# Nanobody replacements against a bacterial diaminobutyrate--2-oxoglutarate transaminase

Target sequence: MAAGLATLRFIKEQELPERARLLGERLQHRLDALADRQDCIGDVRGLGLMVGVEIVDGREQPDRLGHIPASPRLAAQIQQECLKCGLILEVGGRHSSVIRFLPPLIITEEQVDEIIDRFSEAVQAAREALSC

Starting nanobody, numbered sequentially along the chain: QVQLQESGGGLVQAGGSLRLSCKASGITLDDILVTWYRQAPGKERELVALIRDEALIQTVDSVKGRFTISRDNVQNTVYLEMNNLKPEDTAVYYCNALDLDEFEQYWGQGTQVTVSS

Co-folded model of the target and the binder:
């Protein structure tokens, strides 16, 4: 009886740190997939659940170093569209073009998927609003 | 050049306390996310706690109530207060600084914490 209960508690405790890492990988994988479909998404970078997404002008050619120009105007519009659907994201970076995903560590898989779904819709709506 | 130096590790008996420090040089901690990780022998590195400012502090459930992360901007240092230590807290503890503008990472060399039963 006591041994069985201790085994269940041990399994749960080991899963909590792995859960945050695995959900971070899911978040980044979903954002990378979105970047493949949306040329306004440049680099996706981060550590675990703490992820930054650079918004670029996908119509511009890369410069000599391979950089596509930042699009702060589109980043701001994406943030506004996110807010309309209840998703609050920060924008940062030197050019105000990096969208920050800083979710709580206890986030669920369902919430990660919902965040990405809402973000994807916001990106599309923002592009339509700015005709880019 | 950005450098992070951990200190404060050591050997302690179960139930004891340690205070880890992560001192940054070459960067100020404004708008920097500092995260403590730990890695026990044969295990993956795991997140323990993180802080950007008073509004963004998070701690994993397994150490919540025992570990407290805090920041001193004057000393350019992040602390991890570890109380009621257990043998399973034995690990090398690393600090990571994540720049939230470019999402560049910086890592310290680590400090050993050993908790004897």
């Amino acid at each position: 009886m006591a041994a069985g209960l201790a085994t269940l508690r041990f399994i749960k405790e080991q899963e909590l740190p792995e859960r945050a890492r695995l959900l971070g990988e899911r978040l980044q994988h979903r954002l990378d997939a979105l970047a493949d479909r949306q040329d306004c998404i440049g680099d996706v970078r981060g550590l675990g659940l703490m992820v930054g997404v650079e918004i670029v002008d996908g119509r511009e050619q890369p410069d000599r170093l391979g950089h596509i120009p930042a699009s702060p105007r589109l980043a701001a519009q994406i943030q506004q569209e996110c807010l309309k659907c209840g998703l609050i994201l920060e924008v940062g970076g030197r050019h105000s073009s990096v969208i920050r995903f800083l979710p709580p560590l206890i986030i669920t898989e369902e919430q990660v998927d919902e965040i990405i779904d809402r973000f994807s819709e916001a990106v599309q709506a923002a592009r339509e609003a700015l005709s880019c | 050049q950005v450098q992070l130096q951990e200190s404060g590790g050591g050997l302690v008996q179960a139930g004891g306390s340690l205070r880890l420090s992560c001192k940054a040089s070459g960067i100020t901690l404004d708008d920097i996310l500092v995260t403590w990780y730990r890695q026990a022998p044969g295990k993956e590195r795991e997140l323990v706690a993180l802080i950007r400012d008073e509004a963004l502090i998070q701690t994993v459930d397994s150490v919540k109530g025992r570990f407290t992360i805090s920041r001193d901007n004057v000393q350019n240092t992040v602390y991890l207060e570890m109380n009621n230590l257990k043998p399973e807290d034995t690990a090398v503890y690393y600090c990571n600084a994540l720049d939230l503008d470019e999402f560049e990472q910086y890592w310290g060399q680590g400090t050993q914490v050993t908790v004897s039963s």

All structures here, and every gain, loss or tie in binding, come from computation rather than measurement.

## Step 1: Q58N+N96L+E102Y

In the binder's CDR2, Q58 hydrogen-bonds to the backbone of target P103 and L105 and rests against P104 and L105. In CDR3, N96 touches target L47, and E102 makes a salt bridge and a backbone hydrogen bond with target R45. What does replacing all three do?

Result: Computed binding goes down, and the starting design remains the current lead. N58 touches only target L105, L96 still meets L47, and Y102 keeps the backbone bond but trades the salt bridge for contact with R94. Asparagine may be too short to reach the target backbone, though no replacement is isolated.

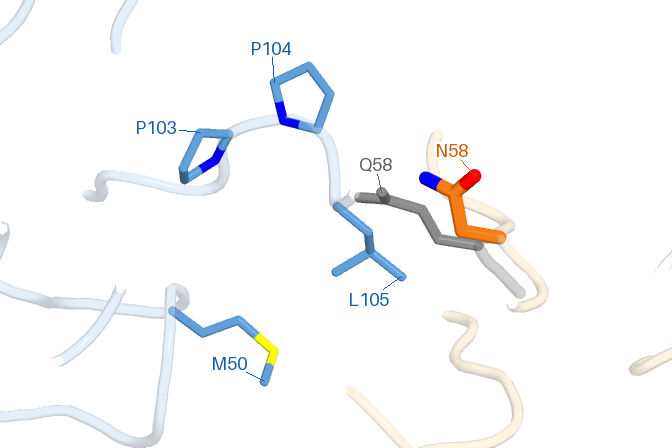
Q58N beside target P103, P104 and L105, with the old side chain gray, the new one orange and target residues blue. Throughout, dashed lines are the polar contacts of just the one model drawn; the text goes by what most predictions agree on, which may be fewer bonds.

## Step 2: Q58H

Can histidine take over binder Q58's hydrogen bonds to the target's P103–L105 loop?

Result: Predicted affinity decreases sharply, and the binder cannot be placed reliably. A rigid ring probably cannot reproduce the reach and bonding geometry of glutamine's amide.

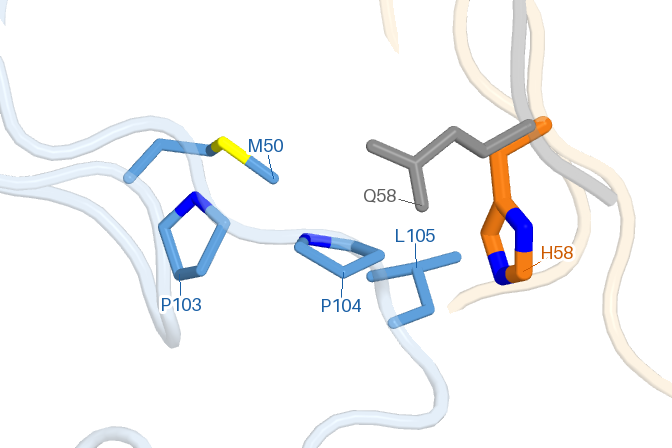
Q58H laid onto the earlier pose, near target P103, P104 and L105.

## Step 3: L98M

Binder L98, in CDR3, only grazes target L47 and M50. How does methionine fare there?

Result: Computed binding goes up, making this the current lead. M98 settles against target G46, L47 and M50, and binder L50 now reaches M50 too. The longer, unbranched side chain likely fills this hydrophobic patch more fully.

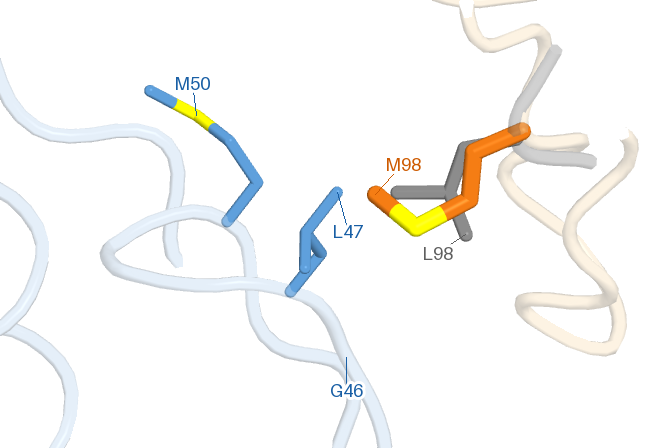
L98M with target G46, L47 and M50.

## Step 4: T59Y

Binder T59, in CDR2, has no lasting contact with the target. What happens with a large aromatic side chain?

Result: Predicted affinity is essentially unchanged, and the replacement is not kept. Y59 merely brushes target L105, apparently too far out to add useful contact.

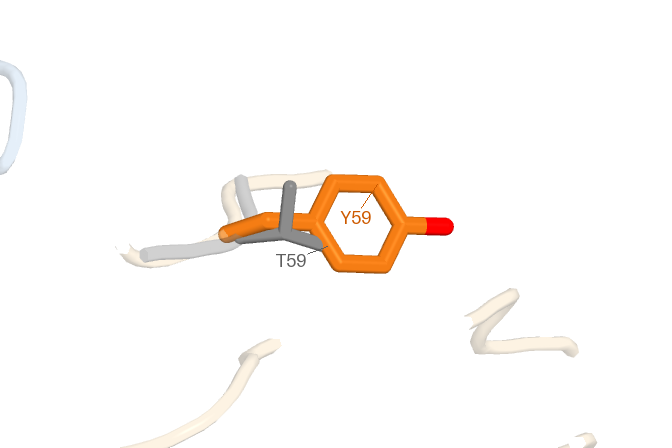
T59Y, with no target residue close enough to be drawn.

## Step 5: L100D+D101N+F103W

In CDR3, binder L100 lies against target R100 and L102, with a backbone hydrogen bond to R100. Binder D101 bonds to the backbone of target G93 and forms a salt bridge with R100. Binder F103 nestles among target R45, V51, G52, V98 and R100. What follows when all three change?

Result: Computed binding drops steeply, leaving no trustworthy pose. Aspartate may bury a charge where leucine sat, and tryptophan may crowd the phenylalanine site, but this step cannot separate the causes.

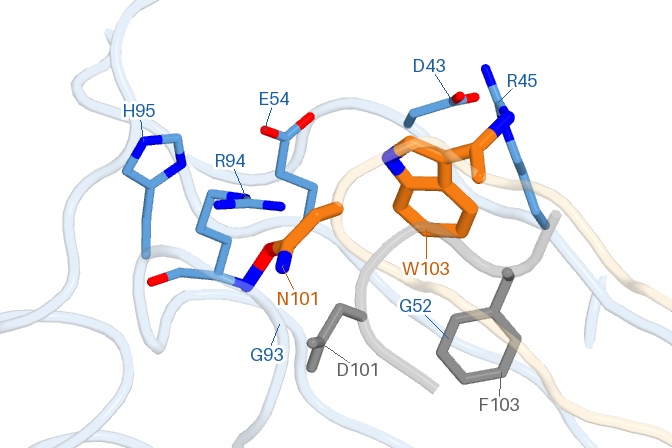
F103W and D101N near target R45, G52, G93 and R94.

## Step 6: D101N

Binder D101 touches target G93, bonds to its backbone and pairs with the charge of target R100. What does asparagine do by itself?

Result: Predicted affinity holds about level, so the current lead stays. N101 keeps the G93 contacts and hydrogen-bonds to target R100, suggesting that the charge is dispensable. The loss in step 5 therefore points toward L100D, F103W or the combination.

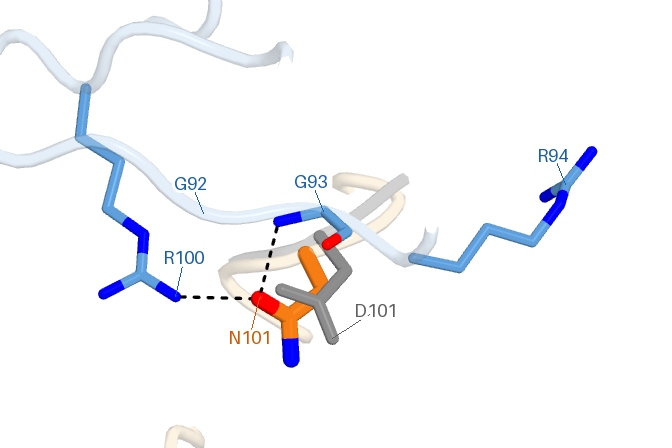
D101N with target G92, G93, R94 and R100.

## Step 7: L100Q

Binder L100 leans on target R100 and L102. How does polar glutamine compare?

Result: There is a large decrease in predicted affinity, with no dependable placement. Glutamine could in principle make the same backbone bond, so the likely loss is leucine's nonpolar fit against target L102 and the arginine's hydrocarbon stem. That would also fit L100D.

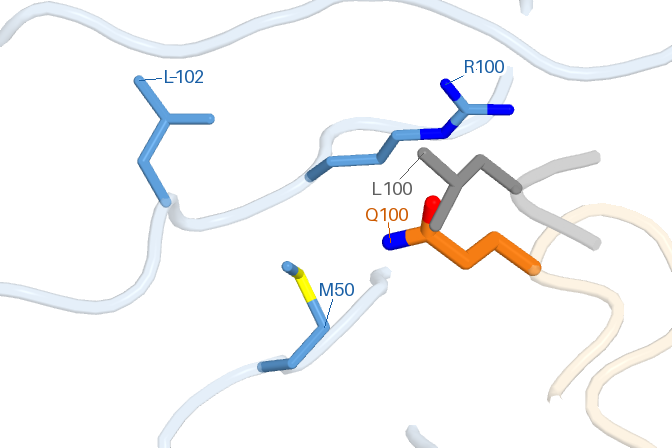
L100Q near target M50, R100 and L102.

## Step 8: L50Q+R52L+L56G

In CDR2, binder L50 contacts target M50 and L105, and binder L56 skims target L102. Binder R52 forms a salt bridge with target E90 while sitting near the like-charged R100. What is the effect of these replacements together?

Result: Computed binding goes far down, and the pose becomes uncertain. The changes remove both hydrophobic surface and the E90 charge partner, either of which could matter.

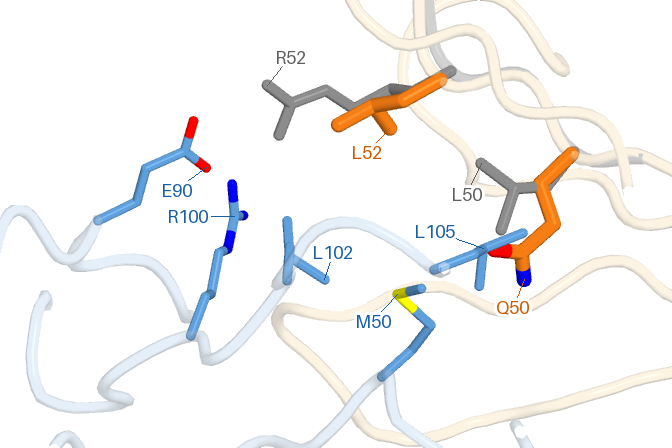
R52L and L50Q laid onto the earlier pose, near target M50, E90, R100 and L105.

## Step 9: L50K

What happens if lysine replaces binder L50, which touches target M50 and L105?

Result: Predicted affinity decreases greatly, and no reliable complex emerges. A charge is probably costly between these nonpolar side chains, and polar Q50 may have paid a similar price in step 8.

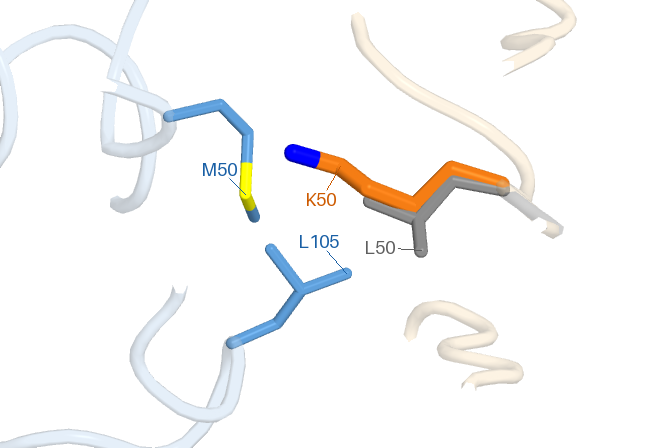
L50K laid onto the earlier pose, beside target M50 and L105.

## Step 10: D101Q

Binder D101 links target G93 and R100. How does glutamine, an amide one carbon longer than asparagine, behave here?

Result: Computed binding falls a long way, and the binder shifts. Q101 still bonds to target G93 but loses R100, while binder Y37 leaves target L47. Since neutral asparagine is tolerated, the extra length is the likelier cause.

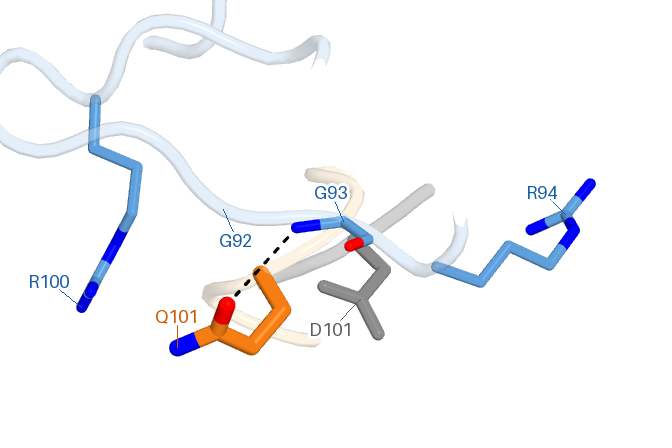
D101Q with target G92, G93, R94 and R100.

## Step 11: Q58E+M98L+Q105E

Binder Q58 bonds to the backbone of target L105, and binder M98 covers target G46, L47 and M50. In CDR3, binder Q105 bonds to the backbone of target G46 and touches L47. What comes of two new acids and a return to leucine?

Result: Predicted affinity decreases markedly, without a credible pose. M98L undoes the gain of step 3. Charged glutamate also cannot donate hydrogen bonds to backbone carbonyls as glutamine can, which may add to the loss.

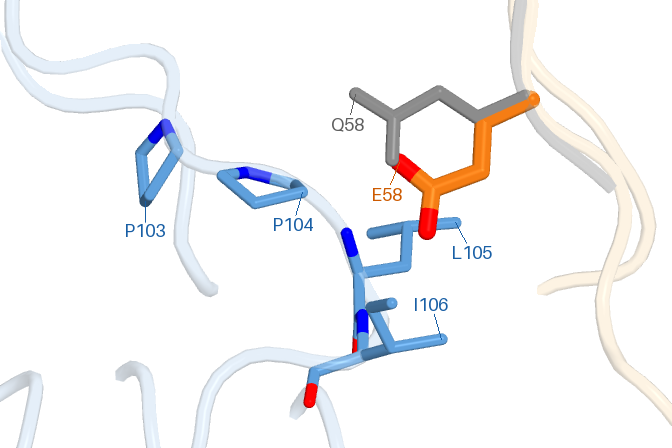
Q58E laid onto the earlier pose, by target P103, P104, L105 and I106.

## Step 12: L56Q+E102D+F103K

Binder L56 lightly touches target L102, and binder E102 forms salt bridges with target R45 and R94. Binder F103 occupies the site lined by target R45, V51, G52, V98 and R100. How does this set perform?

Result: Computed binding goes down heavily, and the placement is unresolved. Lysine is a plausible culprit, bringing positive charge to a partly nonpolar site flanked by arginines, but the other replacements may contribute.

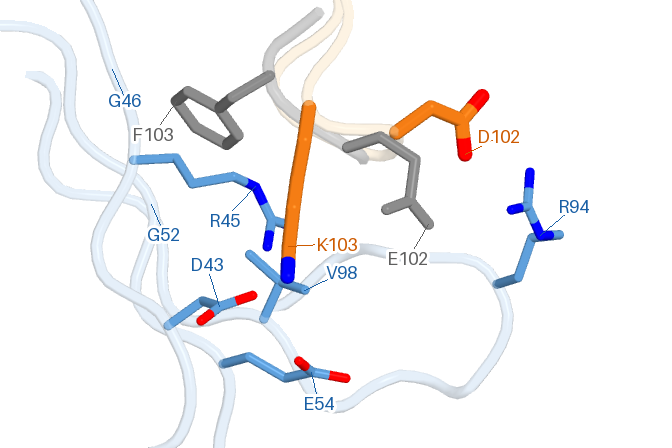
F103K and E102D laid onto the earlier pose, near target R45, G52, R94 and V98.

## Step 13: Q58L+E102F+F103M

Binder Q58 bonds to the target backbone at L105, E102 pairs with target R45 and R94, and F103 sits beside target V51 and V98. What if all three take new, nonpolar side chains?

Result: The decrease in predicted affinity is large, and no pose can be trusted. Leucine lacks the amide, phenylalanine lacks the charge, and methionine lacks the flat ring. Their separate costs are unknown.

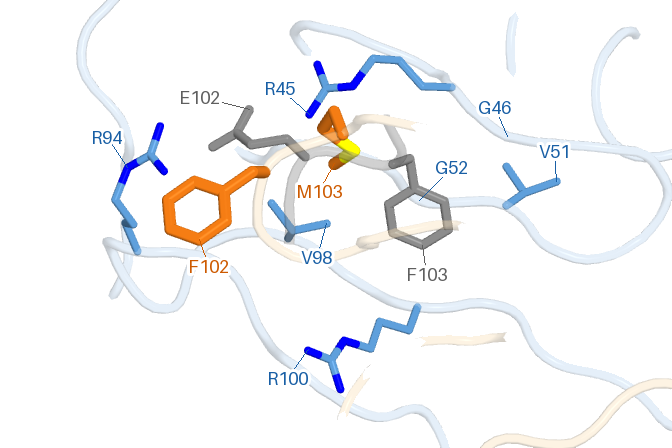
F103M and E102F laid onto the earlier pose, near target R45, V51, R94 and V98.

## Step 14: N96V+D101N+E102Q

In the current lead, binder N96 hardly reaches target L47, and D101 engages target G93 and R100. Binder E102 has its salt bridges to target R45 and R94 and a backbone bond to R45. What happens with valine and two neutral amides?

Result: Predicted affinity increases, and this becomes the current lead. V96 sits against target L47, N101 hydrogen-bonds to G93 and R100, and Q102 keeps the R45 backbone bond without the salt bridges. Valine may suit the leucine surface better than asparagine does. D101N alone made little difference, but the gain cannot be assigned to any one replacement.

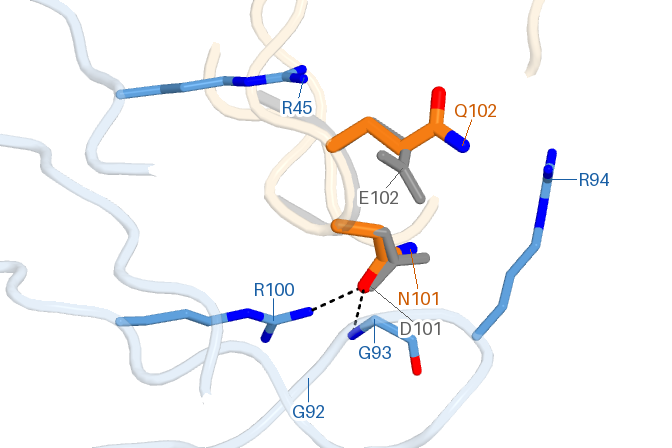
D101N and E102Q with target R45, G93, R94 and R100.

## Step 15: N101W+F103H+Q105S

Binder N101 bonds to target G93 and R100, F103 fills the site by target V51 and V98, and Q105 bonds to the backbone of target G46. How do tryptophan, histidine and serine fare?

Result: Computed binding goes down sharply, with no convincing pose, so the current lead stands. Tryptophan may be too bulky, histidine too polar and serine too short, though none is tested alone.

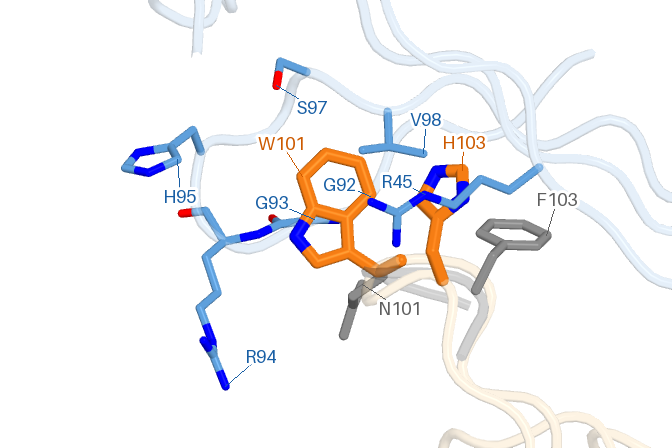
N101W and F103H laid onto the earlier pose, near target R45, G93, R94 and V98.

## The design with N96V+L98M+D101N+E102Q

The best design comes from step 14. Its predicted affinity is far higher than the starting design's, and its modelled interface is moderately confident.

Final sequence: QVQLQESGGGLVQAGGSLRLSCKASGITLDDILVTWYRQAPGKERELVALIRDEALIQTVDSVKGRFTISRDNVQNTVYLEMNNLKPEDTAVYYCVAMDLNQFEQYWGQGTQVTVSS

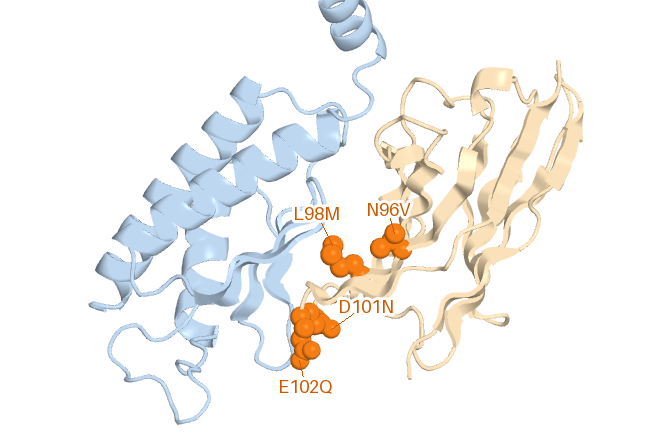
The whole final complex, with the target pale blue, the binder pale orange and the changed side chains as orange spheres.

## What does this target want from a binder?

The predictions favor nonpolar cover over target L47, M50, L102 and L105, supplied by binder L50, M98 and L100, with V96 alongside. Methionine does better than leucine at 98. They also favor keeping binder F103 in the site by target V51 and V98, although it was only replaced together with other residues.

Among the polar contacts, the predictions favor glutamine at binder 58, bonding to the target's P103–L105 backbone, and a short aspartate or asparagine at 101, between target G93 and R100. Negative charge appears optional at binder 101 and 102. Binder R52, paired with target E90, and Q105, bonded to target G46, seem worth keeping, though neither was changed alone.

The predictions argue against polar or charged side chains at binder 50 and 100, histidine at 58 and a longer side chain at 101, while extra bulk at 59 brings no clear benefit.